Substitutions in a nanobody against a DUF2642 protein

The target was a DUF2642 domain-containing protein from Cyanobacteriota.

Target sequence: MSAAQESARHPQLLDRLRHELGPEAQLVSVRQADSQRLRGVAVCAGRILSFVLEAEQNRLRTQPLFEVLEHRRLR

Starting nanobody, numbered sequentially: QVQLVESGGGSVQPGGSLRLSCVVSGYTISDLIMGWFRQVPGKGLEWVSGIDWEEGSTYYADSVKGRFTISQDNAKNTVYLQMNSLKPEDTAMYYCAALRFYDEDDDTDIYWGKGTQVTVSS

In silico complex, binder last:
């Protein structure tokens, strides 16, 4: 499955990530965590982040995993 | 503790091919999201490709679509990146990464390999 096919499955997710993180955001992975939550990984402007989107509340949460600009790895 | 070891880098002419391997120890890769990233000295890290075995999904950055293929062999606990039609702009240190989701806390860890150099030059 390509990134274009994933965007077709979740058309509003990429738009939401780009709104929250910036226009260069890309989806790295997405999983249906349960009936109400999507989770996955995004990259944007030298940052690698995990995310959880809670569908009912329309709430996006992110956790930085790695920040390239400082040549550090977050755990 | 998850450990990742990349191999398969080297020097190649434009239009050539290389196959990178990443052997994982300390965890079963079918439970991880595996990915490849690359970095040119003095530049930021760029995501290249990812594979989520549980979802049966592969992902590629636009710059490598149609030229690179990610795959994994669960019996060997190894992920691969087949790189075809290589260009000078593909020159970089390539890093394997593993992302581990923790179901209870919505937490995610990322683990990195040491990297393997790919050089594409005429």
């Amino acid at each position: 499955m390509s990134a274009a096919q994933e965007s077709a499955r979740h058309p509003q997710l990429l738009d939401r990530l780009r709104h929250e993180l910036g226009p260069e955001a890309q989806l790295v992975s997405v999983r249906q965590a349960d009936s109400q939550r999507l989770r996955g990984v995004a990259v944007c402007a030298g940052r690698i982040l995990s995310f959880v989107l809670e569908a009912e509340q329309n709430r996006l949460r992110t956790q930085p995993l790695f920040e390239v600009l400082e040549h550090r790895r977050l755990r | 503790q998850v450990q990742l070891v990349e191999s398969g880098g080297g020097s190649v002419q434009p239009g050539g091919s290389l196959r990178l391997s990443c052997v994982v120890s300390g965890y079963t890769i079918s439970d991880l999201i595996m990915g490849w990233f690359r970095q040119v000295p003095g530049k930021g890290l760029e995501w290249v490709s990812g594979i989520d075995w549980e979802e049966g999904s592969t992902y590629y950055a636009d710059s490598v679509k149609g030229r690179f293929t990610i795959s994994q062999d669960n019996a060997k606990n190894t992920v691969y990146l087949q790189m075809n039609s290589l260009k000078p702009e593909d020159t970089a240190m390539y890093y394997c990464a593993a992302l581990r989701f923790y179901d209870e806390d919505d937490d995610t860890d990322i683990y990195w390999g040491k990297g393997t150099q790919v050089t594409v030059s005429s």

All structures and binding outcomes here were computational predictions, and none was measured.

The first candidate combined L99K and I110F in CDR3. The binder's L99 had packed against target V41, and its I110 against target I48 and L65. Predicted affinity was much lower than for the starting design, and no reliable pose emerged. A charge beside valine or a rigid ring at 110 may have suited this nonpolar patch poorly.

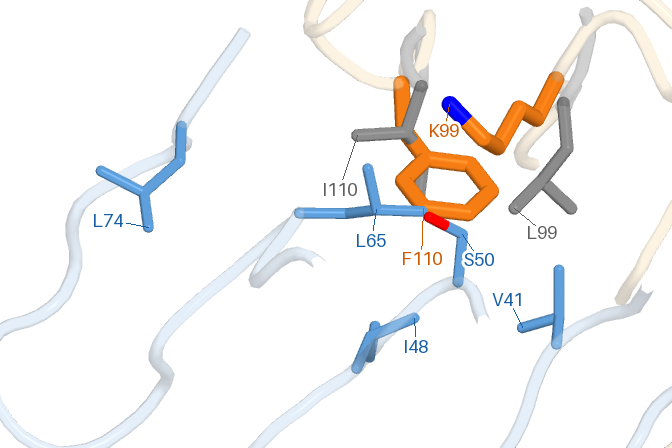
L99K and I110F overlaid on the earlier pose near target V41, I48 and L65, with old side chains gray, new ones orange and target residues blue. In every panel, a dashed line is a polar contact in that particular model; a bond that most other predictions lack is treated as absent in the text.

Next came D52A and D106Y. Both aspartates had formed salt bridges, D52 with target R31 and D106 with target R37, R39 and R61. This lowered predicted affinity and left the pose uncertain. Removing two acids from an arginine-rich interface was a plausible cause.

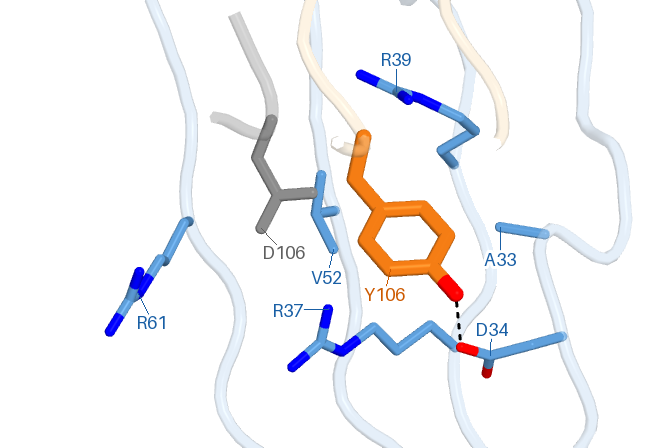
D106Y near target R37, R39 and R61.

In CDR2, E54R and S57D replaced a salt bridge partner of target R31 and a serine hydrogen-bonded to target E6. Predicted affinity was higher, and this candidate became the incumbent, the base for further substitutions. D57 formed a salt bridge with target R9, while R54 packed against target R31 despite their like charges. The new bridge may have outweighed that repulsion, but neither substitution was tested alone.

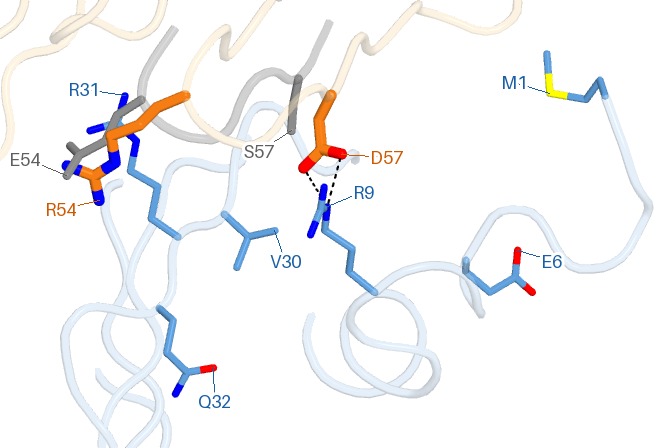
S57D and E54R near target E6, R9 and R31.

L99Y and F101W enlarged two CDR3 residues. Both had touched target V41, and F101 also lay against target R31, R39 and G40. Predicted affinity fell far below the incumbent's, with no dependable pose. The hydroxyl at 99 or the larger ring at 101 may have been hard to accommodate.

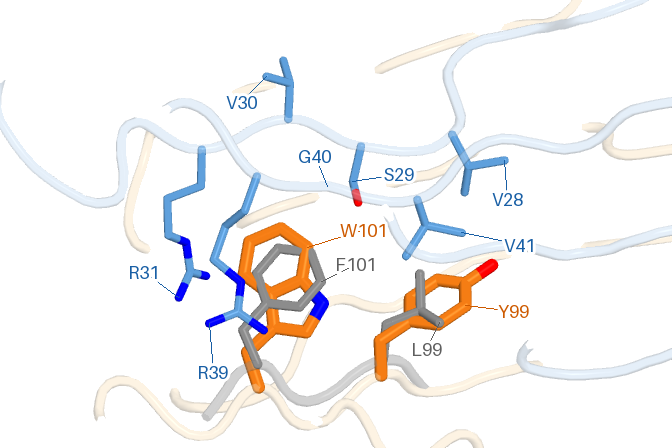
F101W and L99Y near target R31, G40 and V41.

R54Y was paired with T108V. R54 had rested against target R31, and T108 had hydrogen-bonded to target R39 and touched L65. The result was lower predicted affinity. Y54 made no steady contact, V108 packed on target S50 and L65, and binder D57 lost its salt bridge. Valine resembles threonine but lacks its hydroxyl, so lost polar contacts may have contributed.

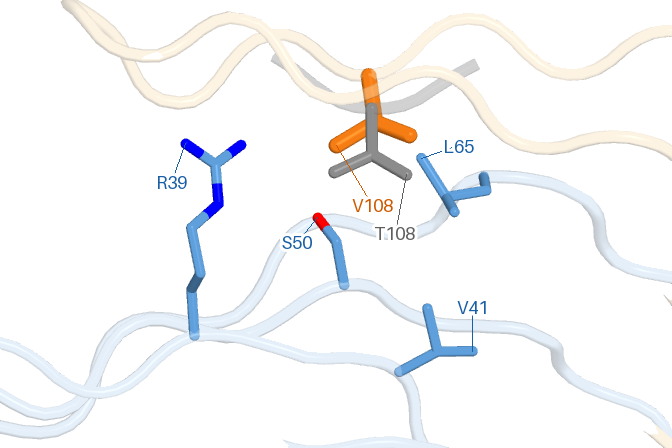
T108V near target R39, S50 and L65.

D52S and F101Y changed the acid paired with target R31 and the ring lying across target R31, R39, G40 and V41. Predicted affinity was far lower, and the complex could not be modelled confidently. Either the missing charge or a hydroxyl in a packed site could have been responsible.

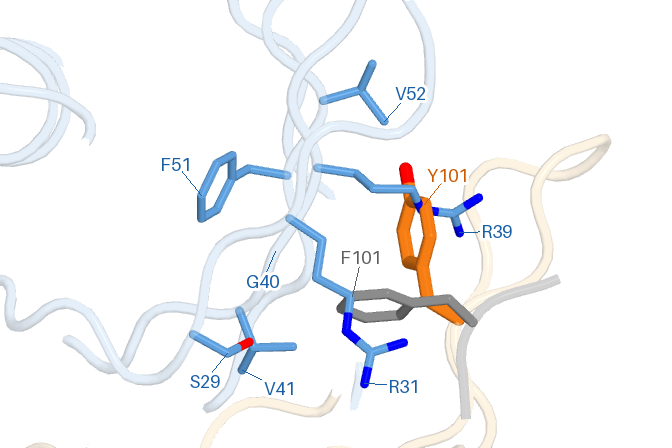
F101Y overlaid on the earlier pose near target R31, R39, G40 and V41.

Another candidate carried S30A and T108R. Binder S30 had no steady contact, whereas T108 touched target R39 and L65. Predicted affinity dropped sharply, without a reliable pose. Suspicion fell on R108, which would bring a long, positive side chain close to target R39.

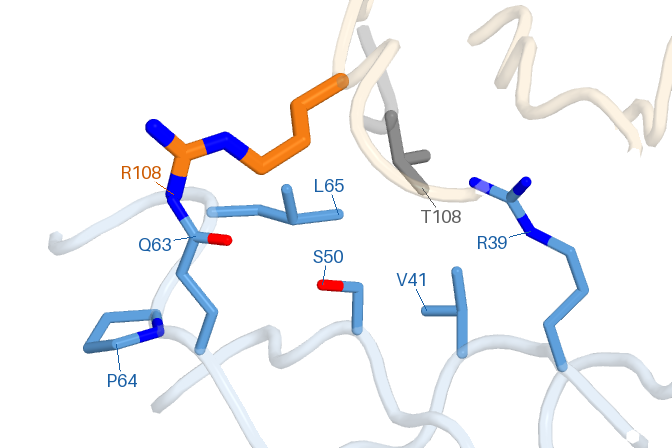
T108R overlaid on the earlier pose near target R39, S50 and L65.

R54D and E55D put aspartates in place of two residues that packed on target R31. Predicted affinity was lower. D54 only grazed that arginine, D55 sat near the like-charged target E6, and binder D57 lost its bridge to target R9. Adding negative charge apparently did not help when the side chains were poorly placed to use it.

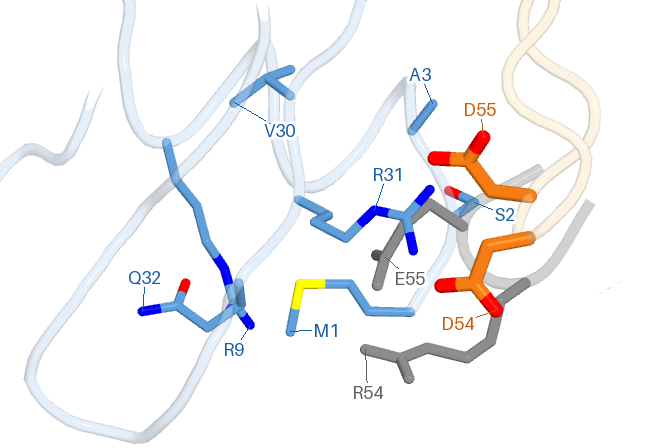
E55D and R54D near target R9, R31 and Q32.

D52N and Y59F altered the salt bridge partner of target R31 and a tyrosine packed along target L27, V28 and S29. Predicted affinity was much lower, and the pose was unresolved. Both substitutions preserved shape, which suggested that the charge at 52, the hydroxyl at 59 or both mattered.

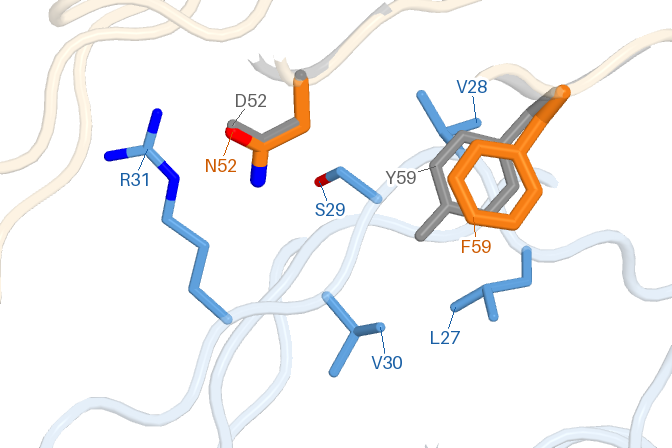
Y59F and D52N overlaid on the earlier pose near target V28, S29 and R31.

D52E lengthened the acid facing target R31, while Y102Q changed a residue joined to target R39 by a backbone hydrogen bond. The pair had lower predicted affinity than the incumbent. E52 kept the salt bridge, but the pose shifted, Q102 hardly reached R39, and binder I33 and E55 no longer packed on R31. Losing the ring at 102 may have unsettled the loop.

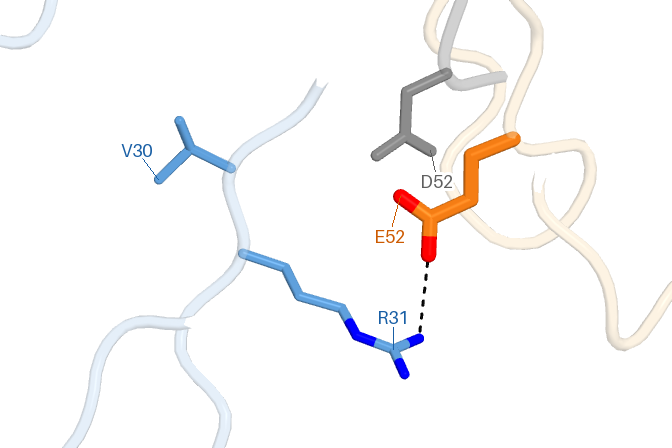
D52E near target V30 and R31.

Y59R and L99F followed, at positions that had packed on the target's L27 to S29 stretch and on its V41, respectively. Predicted affinity was much higher, making this the new incumbent. R59 still lay along target L27 and V28, and F99 reached target I48 and L65 as well as V41. Binder F37 also gained contact with target V43. Fuller coverage of the nonpolar patch was a likely contributor, though R59's share was unknown. Binder D57 lost its bridge to target R9, so that contact appeared dispensable.

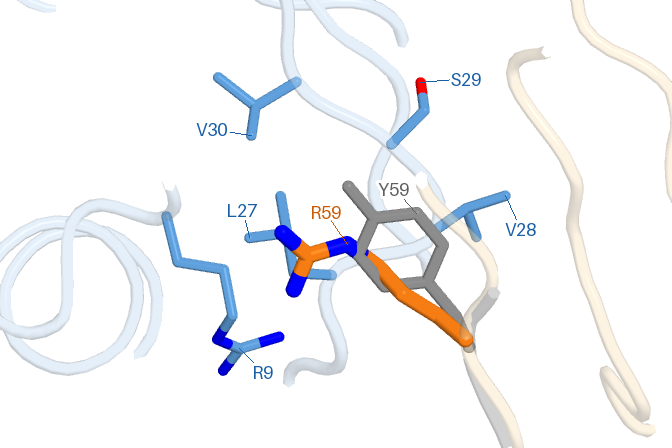
Y59R near target R9, L27, V28 and S29.

D52E returned, now with I110L. D52 had still been paired with target R31, and I110 packed on target I48 and L65. Predicted affinity rose, and the candidate took over as incumbent. In a shifted pose, E52 kept its bridge and added packing on target V30 and R31 and a backbone hydrogen bond to S29. L110 touched target L65 and F66 and made a backbone hydrogen bond to R73. Because D52E had earlier accompanied a decline, its value probably depended on the other substitutions present.

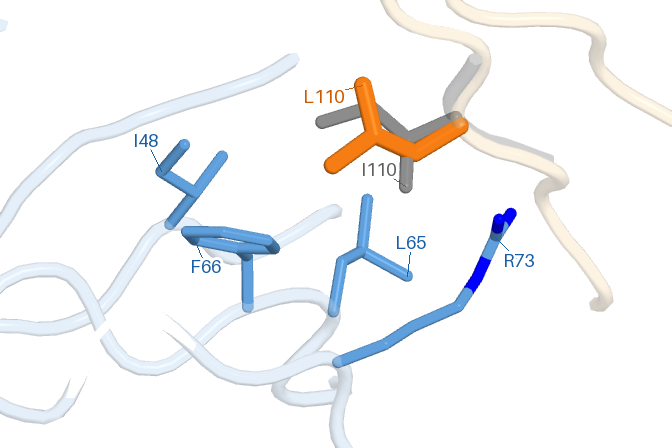
I110L near target I48, L65, F66 and R73.

G50F and D57W introduced two rings into CDR2. G50 had scarcely touched target V28 and S29, while D57 now hydrogen-bonded to target S7, S29 and the backbone of V30. Predicted affinity was far lower. Both rings packed on target V28, but the pose moved and the hydrogen bonds at 57 vanished. Bulk seemed a poor replacement for that polar network.

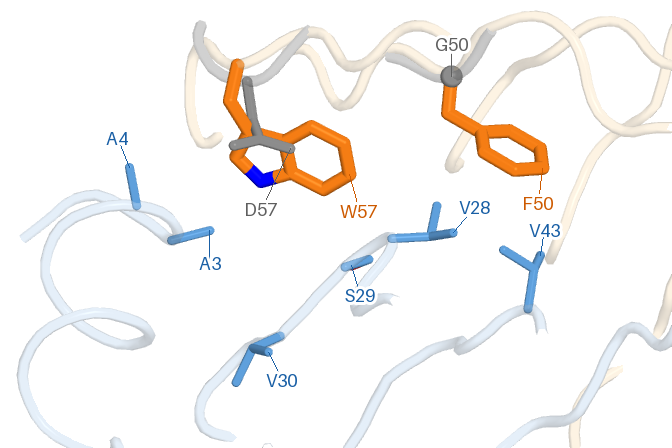
D57W and G50F near target V28, S29 and V30, with the old binder overlaid on the new pose.

I51V and Y102H changed a residue at the margin of target V28 and S29 and one with a backbone hydrogen bond to target R39. Predicted affinity was essentially unchanged, and the incumbent stayed. Both new residues kept those contacts, consistent with a peripheral role for 51 and some tolerance for another ring at 102.

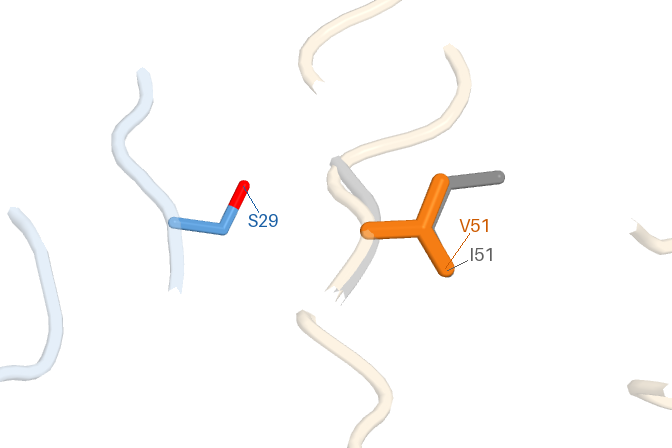
I51V near target S29.

E55H and R59F replaced two charged residues. In the incumbent, E55 formed a salt bridge with target R9 and touched R31 and Q32, while R59 bridged to target E6 and packed on L27 and V28. Predicted affinity fell steeply, and no trustworthy pose was found. Removing both charge pairs probably loosened CDR2's hold on the target's N-terminal loop.

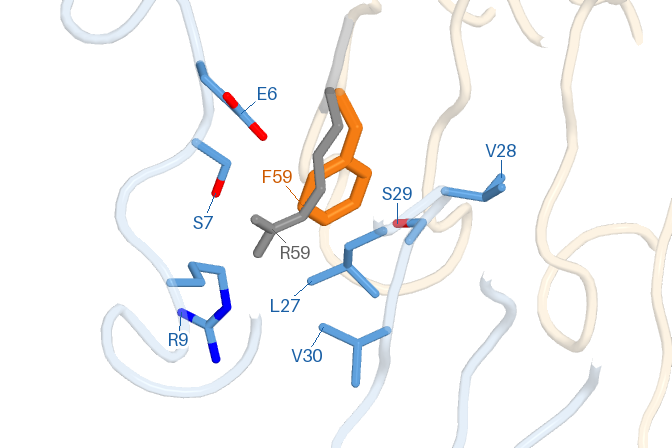
R59F overlaid on the earlier pose near target E6, R9, L27 and V28.

G50F was then combined with D106Y. G50 had lain just within reach of target V28 and S29, and D106 had contacted target R39 and V52 and bridged to R61. Predicted affinity was much lower. F50 packed on V28 and S29, and Y106 gained contacts with target A33, D34 and R37, but the salt bridge disappeared and the pose shifted. The new contacts apparently could not offset crowding at 50 or the lost charge.

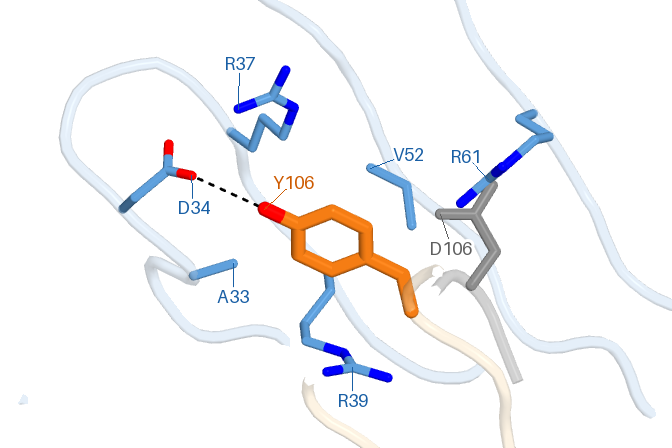
D106Y near target D34, R37, R39 and R61.

E55Y and F99I changed the acid paired with target R9 and the ring spanning target V41, I48 and L65. A large decrease in predicted affinity followed. In an altered pose, Y55 hydrogen-bonded to target R31 but lost R9 and Q32, and I99 no longer reached I48. Either loss could have explained the decline.

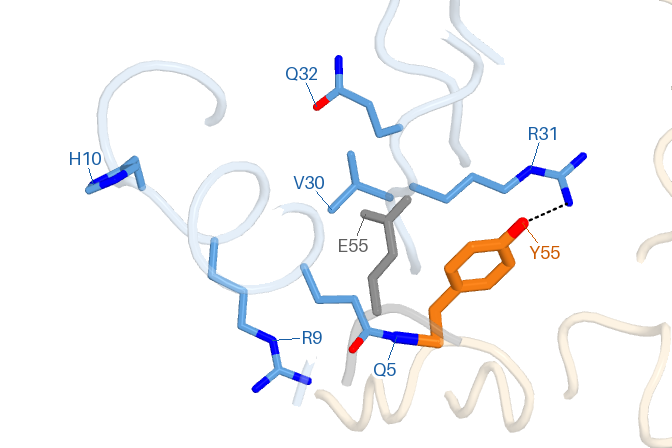
E55Y near target R9, R31 and Q32.

D31F and T108M were tried together. Binder D31 had a backbone hydrogen bond to target R31, and T108 now hydrogen-bonded to target S50 and packed on L65. Predicted affinity was far below the incumbent's, with the pose in doubt. Position 108 may have needed a small polar residue, although D31F could also have contributed.

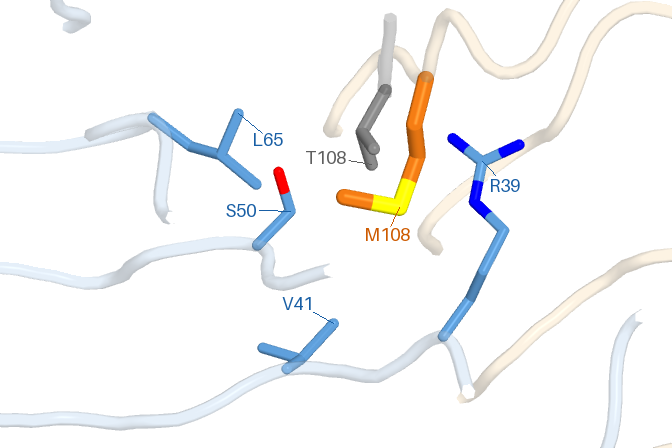
T108M overlaid on the earlier pose near target R39, S50 and L65.

D57A and L110G trimmed the aspartate bonded to target S7, S29 and V30 and the leucine packed on target L65 and F66. This left predicted affinity much lower. The pose shifted, A57 had no steady contact, and G110 only brushed target V68 and R72. The candidate had probably lost anchors in both CDR2 and CDR3.

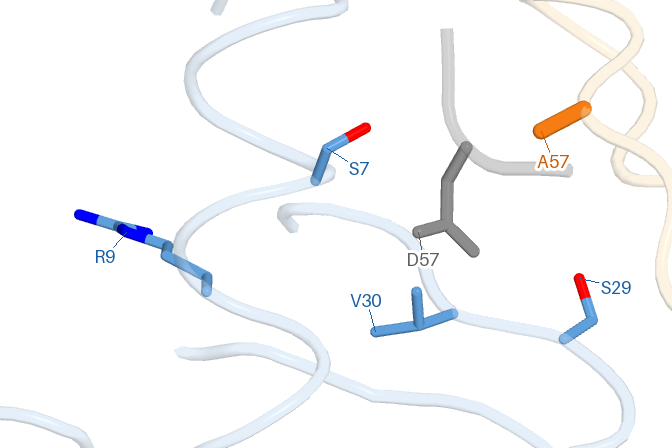
D57A near target S7, S29 and V30.

The best design overall carried D52E, E54R, S57D, Y59R, L99F and I110L. Its interface was modelled confidently, and its predicted affinity was much higher than the starting nanobody's.

Final sequence: QVQLVESGGGSVQPGGSLRLSCVVSGYTISDLIMGWFRQVPGKGLEWVSGIEWREGDTRYADSVKGRFTISQDNAKNTVYLQMNSLKPEDTAMYYCAAFRFYDEDDDTDLYWGKGTQVTVSS

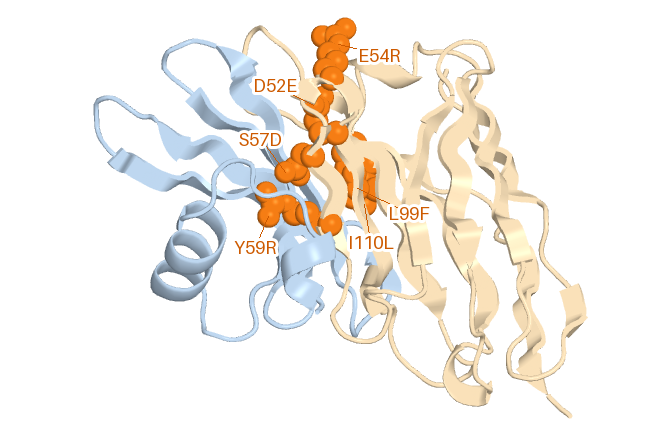
The final complex, with the target pale blue, the binder pale orange and the side chains that differ from the start as orange spheres.

For this target, the predictions favored nonpolar coverage of its V41, V43, I48, L65 and F66, supplied by binder F99, F101 and L110 together with framework residues F37, L45, W47 and W112. Around that patch they favored well-placed charges: binder E52 against target R31, E55 against R9, D106 against R61 and R59 against E6. Short hydrogen-bonding side chains suited binder position 57, facing target S7 and S29, and position 108, facing target S50. Binder R54 was carried along, but its contacts did not explain any benefit.

The predictions argued against neutralizing binder positions 52, 55 or 106, putting phenylalanine at 50 or 59, placing polar groups at 99, enlarging 101 or replacing T108. Because substitutions always came in pairs, these preferences remained inferences about individual positions.